User: The target is the 16S rRNA (guanine(966)-N(2))-methyltransferase RsmD from Spirochaetales.

Target sequence: MRITGGRYLNRTVLFPKSGPGGSIRPSMDRMRQSIFNILGDLSGCSFLDLFAGSGIIGLEAASRGAEPVVLVEKDRHKRETVLKNLSWVETDIKLYSVPAESFVARCTDRFNIIFLDPPFRYGYKDDLVRRILDRKLLKEEGLLLIHHPKQEDWPESFPGCPRRDTRRYGQSVVEIYAFSAT

Starting minibinder: MFDDDDDDDYEVIIRVRMKNFVLFAIFSNGKLKDKKFYGDNATEEEKQKAIQEAIELYKEYLKKYKQ

Predicted structure:
């Protein structure tokens, strides 16, 4: 896959070996391009990519000026591929090889944008979002984005964090929640 | 800090960018577990400098993470 905009435009991002080698590229490319066009210039924004996979979401953010960027991916079989993808990146970008739940429980940083792309069978999605908000990982005026399959229903709001937008890309949906302290 | 427990798979990767190469230092439980170098050939002196910088960055991470 390739980065769709910003300073790293067209740089190749390697995908970890699983299934047909990342053959679901067309809908993922369109979704990423659309979402990051909506987000716009991310200069001055810190970005958290939970369930980072190859790191492509965090790299799209970095390409558009986000810094620091934090990637969380528990699967160590993906690590060598992710490190290769990070080896050419100038942006301040960090990788934590830990479960998303453990990262959220221990993290003391706050982020302007948090992106969640949990696996389909991840059973604790609602609880994880509530913990992110309870532990104040999302800065004021920050955005929480959730990628989910179209079959899932997600609430109109979390406490202090109403849904502002829903974007549909075939079988994929991205919800955008905005933190509103007052 | 988080050492010596069932969280052996809680790994923090510290990146040190040098002039002609990048070090990724992998830490777990207060210990350096692995090192990966990417880029042109670096001298042993340059590699050791990068490793030492990674160790100092990890110490600062541990202080911040405990707060």
């Amino acid at each position: 896959m390739r980065i769709t905009g910003g300073r790293y435009l067209n740089r190749t991002v390697l995908f970890p070996k699983s299934g047909p080698g990342g053959s679901i590229r067309p809908s993922m490319d369109r979704m990423r391009q659309s979402i990051f066009n909506i987000l716009g210039d991310l200069s001055g924004c810190s970005f958290l990519d939970l369930f980072a996979g190859s790191g492509i979401i965090g790299l799209e953010a970095a390409s558009r000026g986000a810094e620091p960027v934090v990637l969380v991916e528990k699967d160590r079989h993906k690590r060598e591929t992710v490190l290769k993808n990070l080896s050419w990146v100038e942006t301040d970008i960090k990788l934590y090889s830990v479960p998303a739940e453990s990262f959220v429980a221990r993290c003391t940083d706050r982020f302007n944008i948090i992106f969640l792309d949990p696996p389909f069978r991840y059973g604790y999605k609602d609880d994880l979002v509530r913990r992110i908000l309870d532990r104040k990982l999302l800065k004021e005026e920050g955005l929480l984005l959730i990628h989910h399959p179209k079959q899932e229903d997600w609430p109109e709001s979390f406490p202090g964090c109403p849904r502002r937008d829903t974007r549909r890309y075939g079988q994929s949906v991205v919800e955008i929640y905005a933190f509103s302290a007052t | 800090m988080f050492d010596d427990d069932d969280d052996d798979d809680y790994e923090v990767i510290i990146r040190v960018r040098m002039k002609n190469f990048v070090l990724f230092a992998i830490f777990s439980n207060g210990k350096l577990k692995d090192k990966k170098f990417y880029g042109d050939n670096a001298t042993e002196e340059e590699k050791q400098k990068a490793i030492q910088e990674a160790i100092e960055l990890y110490k600062e991470y541990l202080k911040k993470y405990k707060q």

Model: All structures and outcomes here are computed rather than measured, with each effect judged by comparing predicted interfaces.

User: What happens if the binder changes F to K at position 2 and E to Q at position 11?

Model: The calculation favors this variant, which becomes the current lead. In a binder loop, Q11 gives up the glutamate's salt bridges to target R76 and R79, but still rests against R76, hydrogen bonds to R79 and pairs with the S97 backbone. Binder Y10 also gains contact with target F103. A neutral polar group seems sufficient beside these arginines, although position 2, in the first helix and off the interface, may contribute too.

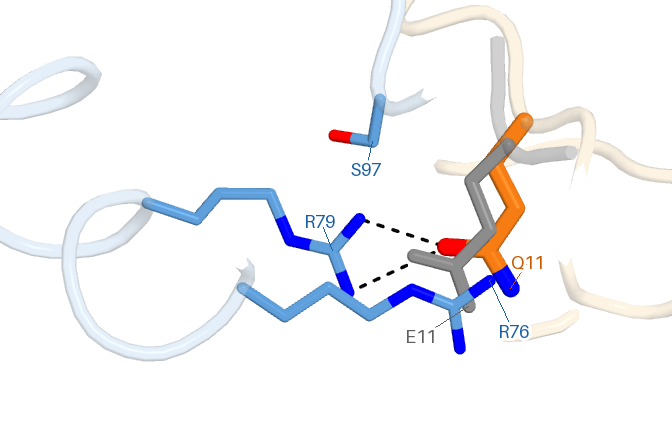
E to Q at position 11 near target R76, R79 and S97, with the old side chain gray, the new one orange and target residues blue. Each close-up shows one of several predicted models, with close polar atoms joined by dashes; the text counts only contacts that most of the models share.

User: What about V to T at position 22 with F to M at position 24?

Model: That pair is disfavored and is not kept. Both sit on the binder's second strand, where either residue at 22 only grazes target S87. M24 meets the same target residues as the phenylalanine, L83, L86 and S87, while binder I13 shifts from target R79 to L83 and binder K36 loses L83. A flexible methionine may fill this largely hydrophobic patch less well than a ring.

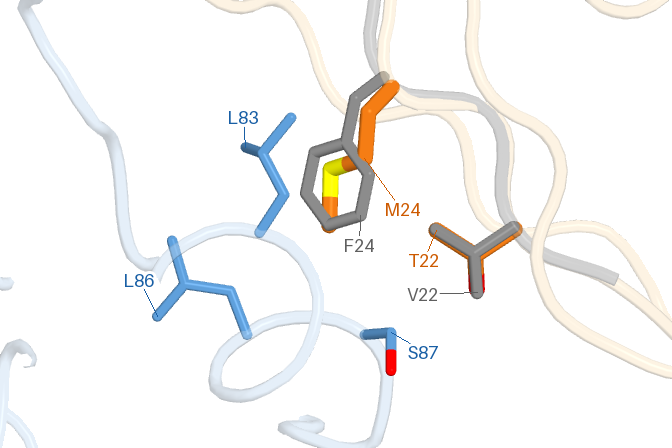
F to M at position 24 and V to T at position 22, with target L83, L86 and S87.

User: And R to Y at position 15 with I to R at position 26?

Model: The calculation strongly disfavors them, and the binder can no longer be placed reliably. In the current lead, R15 on the first strand hydrogen bonds to the backbone of target L86, V89 and T91, an arrangement tyrosine is unlikely to reproduce. Binder I26 lies against target R79, so arginine there could bring like charges together. Either change might be responsible.

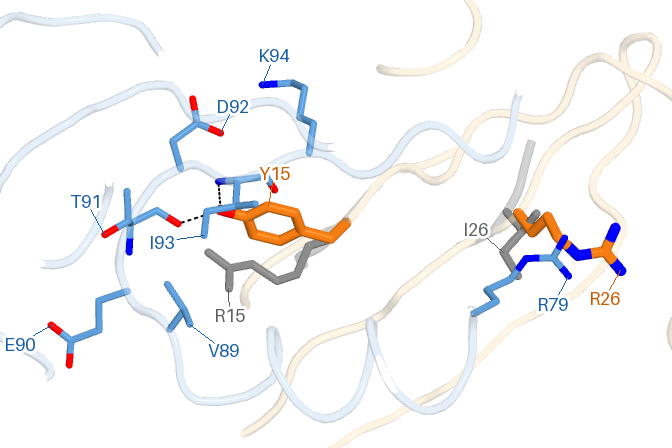
R to Y at position 15 and I to R at position 26, with target R79 and V89 through K94.

User: How does Y to L at position 10 fare with K to V at position 36?

Model: This variant is strongly disfavored. The binder's loop residue Y10 spans target V98, S102, F103 and R106, whereas leucine reaches only V98. On the third strand, V36 scarcely meets target L83, which the lysine lay against. Binder D8 also loses a backbone hydrogen bond to target R76, and binder I13 loses target R79. Both smaller side chains probably leave surface uncovered.

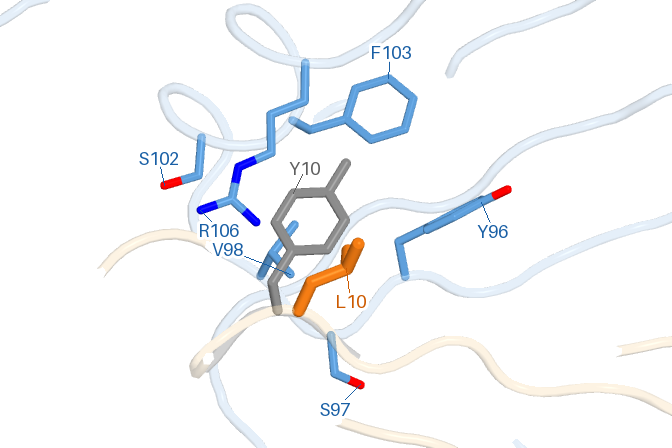
Y to L at position 10, with target Y96, S97, V98, S102, F103 and R106.

User: Suppose it is Y to F at position 10, plus I to L at position 13?

Model: The result is strongly disfavored, with no dependable predicted placement. Phenylalanine removes the hydroxyl from the ring that covered target V98, S102, F103 and R106. Binder I13, on the first strand, touched target R79 and L95 and paired with the L95 backbone, and leucine lacks its strand-friendly beta branching. The earlier contacts cannot tell which change matters more.

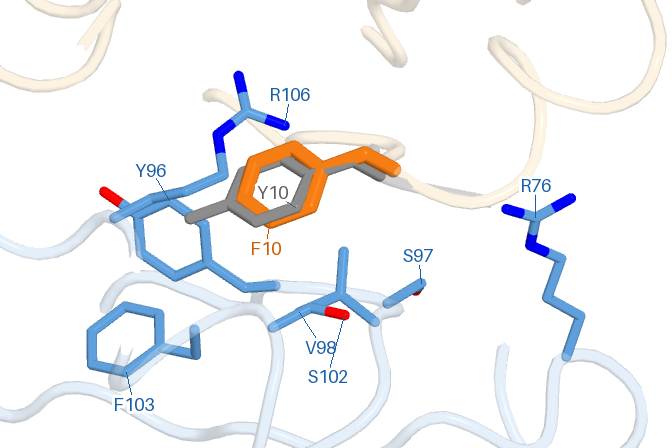
Y to F at position 10, with target R76, Y96, S97, V98, S102, F103 and R106.

User: What of I to T at position 13 and Y to F at position 38?

Model: Favored by the calculation, this becomes the current lead. T13 loses target R79 but keeps the L95 contact and backbone pairing, adding another hydrogen bond to that backbone. On the third strand, F38 covers target L83, K84 and S87 as tyrosine did, suggesting the hydroxyl is dispensable. Binder D9 and Y61 gain hydrogen bonds to target R76 and Y96 respectively, while binder Y10 loses target S102. The credit cannot be divided between the changes.

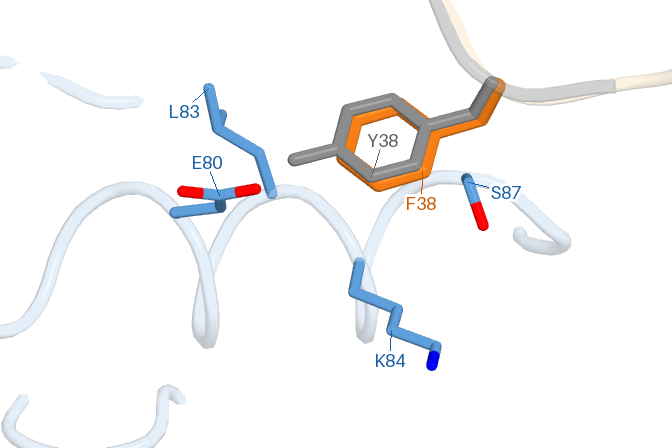
Y to F at position 38, with target E80, L83, K84 and S87.

User: How about V to T at position 22 with Y to M at position 61?

Model: The calculation strongly disfavors this combination. From the binder's second helix, Y61 both leans on target Y96 and hydrogen bonds to it, while methionine hardly reaches it. T22 remains marginal at target S87. New contacts from binder R17 to target E90 and binder Y65 to target Y96 do not compensate. Losing the tyrosine pairing is the likelier cause, though T22 has now appeared in two disfavored variants.

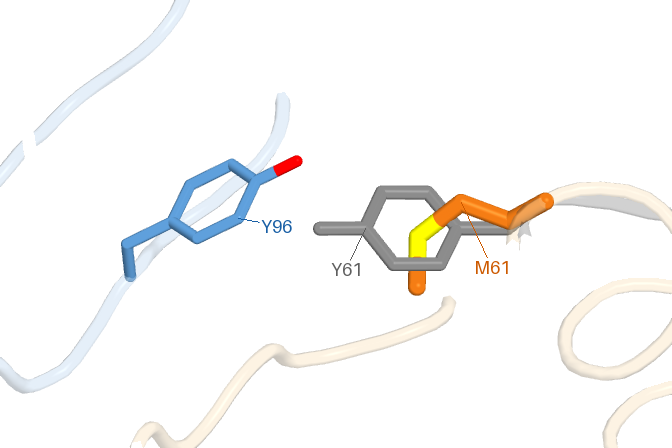
Y to M at position 61, with target Y96.

User: What follows from K to F at position 36 and Y to S at position 65?

Model: This one is disfavored. F36 keeps target L83 and adds E80, while position 65, near the end of the binder's second helix, only brushes target T108 before and after. The contacts do not explain the setback, though removing a positive charge near E80 might play a part.

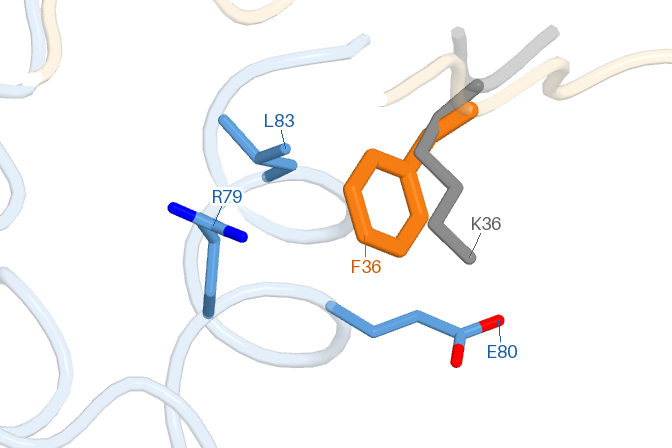
K to F at position 36, with target R79, E80 and L83.

User: And I to F at position 14 with I to R at position 55?

Model: The pair is favored and carries forward as the current lead. Position 14, on the first strand, only skims target K94 with either side chain, and position 55, in the second helix, makes no consistent target contact. Binder Y10 regains target S102. Direct contacts explain little, so the benefit may come through the binder's own fold.

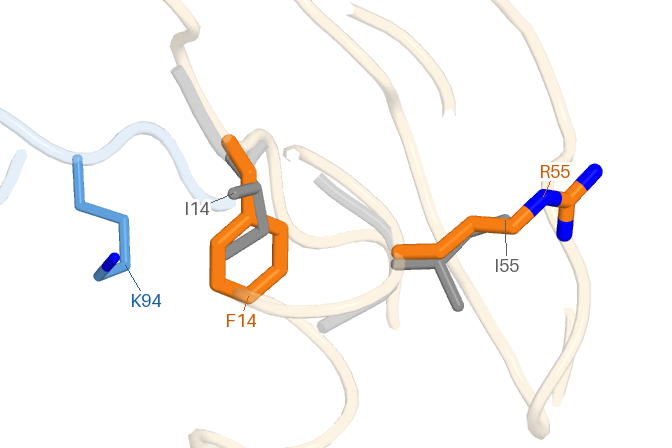
I to F at position 14 and I to R at position 55, with target K94.

User: What about I to V at position 26 and K to Y at position 36?

Model: The calculation is essentially indifferent, so the current lead stays. V26 touches target R79 as isoleucine did. Y36 retains target L83, adds R79 and E80, and hydrogen bonds to R79, while binder T13 picks up L83. Here, extra contacts bring no net predicted gain.

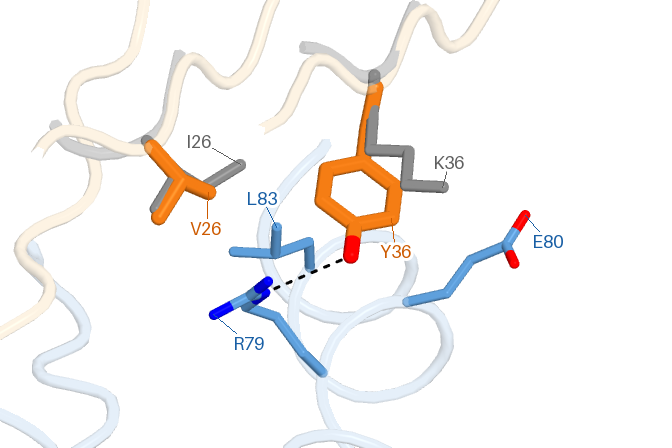
K to Y at position 36 and I to V at position 26, with target R79, E80 and L83.

User: How do D to S at position 3 and Q to L at position 11 compare?

Model: They are disfavored relative to the current lead. Position 3, in the first helix, stays off the interface. L11 keeps the backbone pairing with target S97 and settles against that residue, but loses the R76 contact and the hydrogen bond to R79, which its nonpolar side chain cannot make. Binder D9 also loses its backbone hydrogen bond to R76.

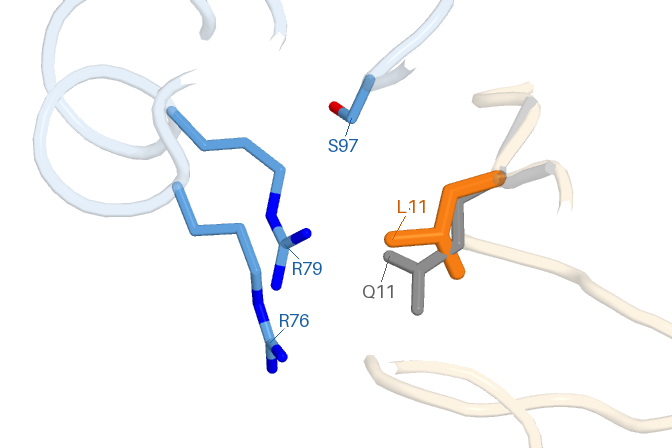
Q to L at position 11, with target R76, R79 and S97.

User: What if Q to L at position 11 comes with Y to K at position 65?

Model: The calculation disfavors that too. Binder Y65 hydrogen bonds to target D109 in the current lead, and lysine instead forms a salt bridge there and a hydrogen bond to T108. Those links apparently cannot offset the same losses at target R76 and R79 around binder L11 and D9.

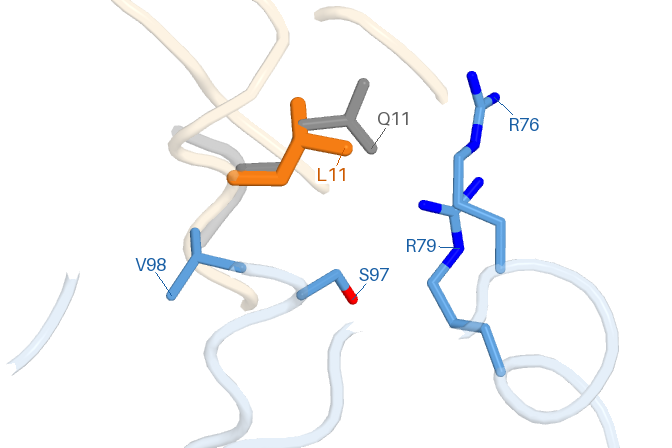
Q to L at position 11, with target R76, R79, S97 and V98.

User: And T to V at position 13 with M to R at position 18?

Model: Neither favored nor disfavored, this variant leaves the current lead in place. V13 preserves the contact and backbone pairing with target L95 but drops threonine's extra hydrogen bond. Position 18, in a binder loop, has no lasting target contact either way. A compact, beta-branched shape at 13 may matter more than the hydroxyl.

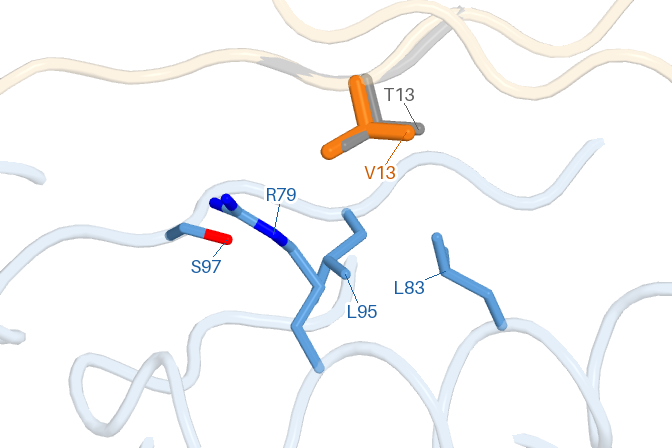
T to V at position 13, with target R79, L83, L95 and S97.

User: What about T to Y at position 13 and D to Y at position 34?

Model: Together they are disfavored. Y13 loses threonine's extra hydrogen bond but keeps the L95 pairing, spreads over target R79, L83 and S97, and hydrogen bonds to R79 and S97. On the third strand, Y34 covers R79 and L83, where aspartate only grazed R79. Binder Q11 and R17 gain links to target R76 and E90 respectively, but binder I26 loses R79 and K36 loses L83. The two rings may be crowding out existing contacts.

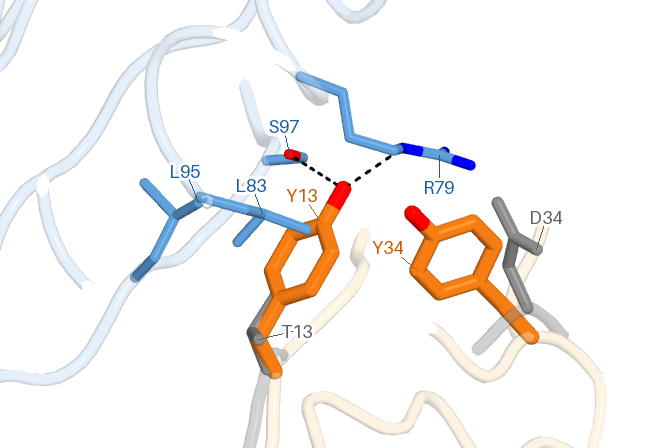
T to Y at position 13 and D to Y at position 34, with target R79, L83, L95 and S97.

User: How does D to E at position 8 fare with Q to L at position 11?

Model: This variant is disfavored by the calculation. Position 8, in the first helix, holds no stable target contact before or after. L11 again trades target R76 and R79 for closer contact with S97, and binder D9 loses its bond to R76. The same result with three different partner changes points to leucine as the cause.

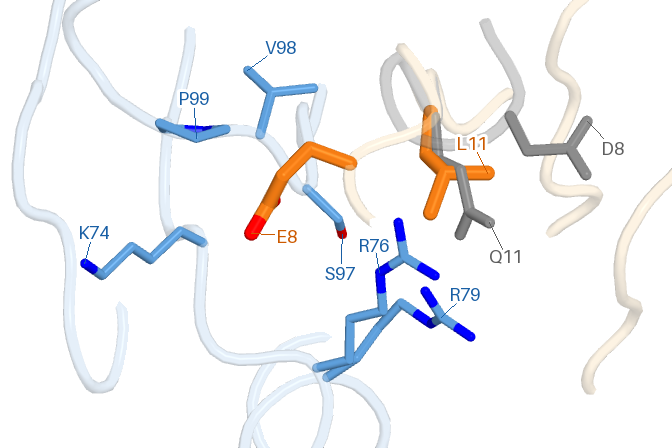
Q to L at position 11 and D to E at position 8, with target K74, R76, R79, S97, V98 and P99.

User: Which design comes out best overall?

Model: The current lead, which the calculation strongly favors over the start and gives a confident interface. It carries F to K at position 2, E to Q at position 11, I to T at position 13, I to F at position 14, Y to F at position 38 and I to R at position 55.

Final sequence: MKDDDDDDDYQVTFRVRMKNFVLFAIFSNGKLKDKKFFGDNATEEEKQKAIQEARELYKEYLKKYKQ

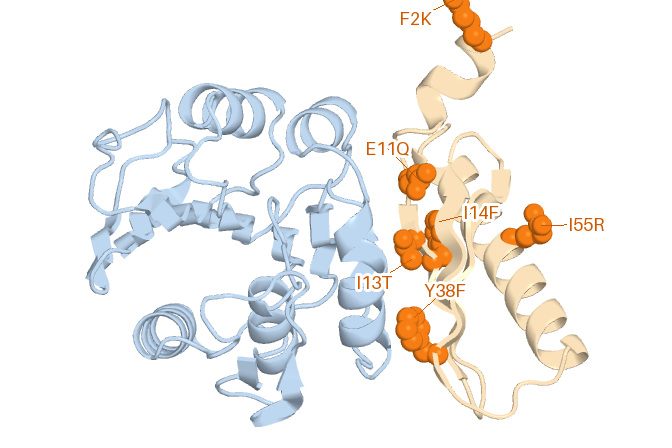
The final complex, with the target pale blue, the binder pale orange and side chains that differ from the start as orange spheres.

User: What does this target want from a binder?

Model: The predictions favor backbone pairing from binder positions 11 and 13 to target S97 and L95, with polar glutamine at 11 beside target R76 and R79 and a compact threonine or valine at 13. They favor keeping binder R15 against the backbone of target L86, V89 and T91, and a small hydrophobic residue at 26 against R79. Aromatic rings carry much of the rest: binder Y10 over target V98, S102, F103 and R106, binder Y61 against target Y96, and binder F24 and F38 on the helix bearing L83 and S87.

The clearest thing to avoid is leucine at 11. With less certainty, because the changes came in pairs, the predictions also disfavor replacing binder Y10, F24 or Y61, swapping R15 while putting a positive charge at 26, and adding bulky rings at both 13 and 34.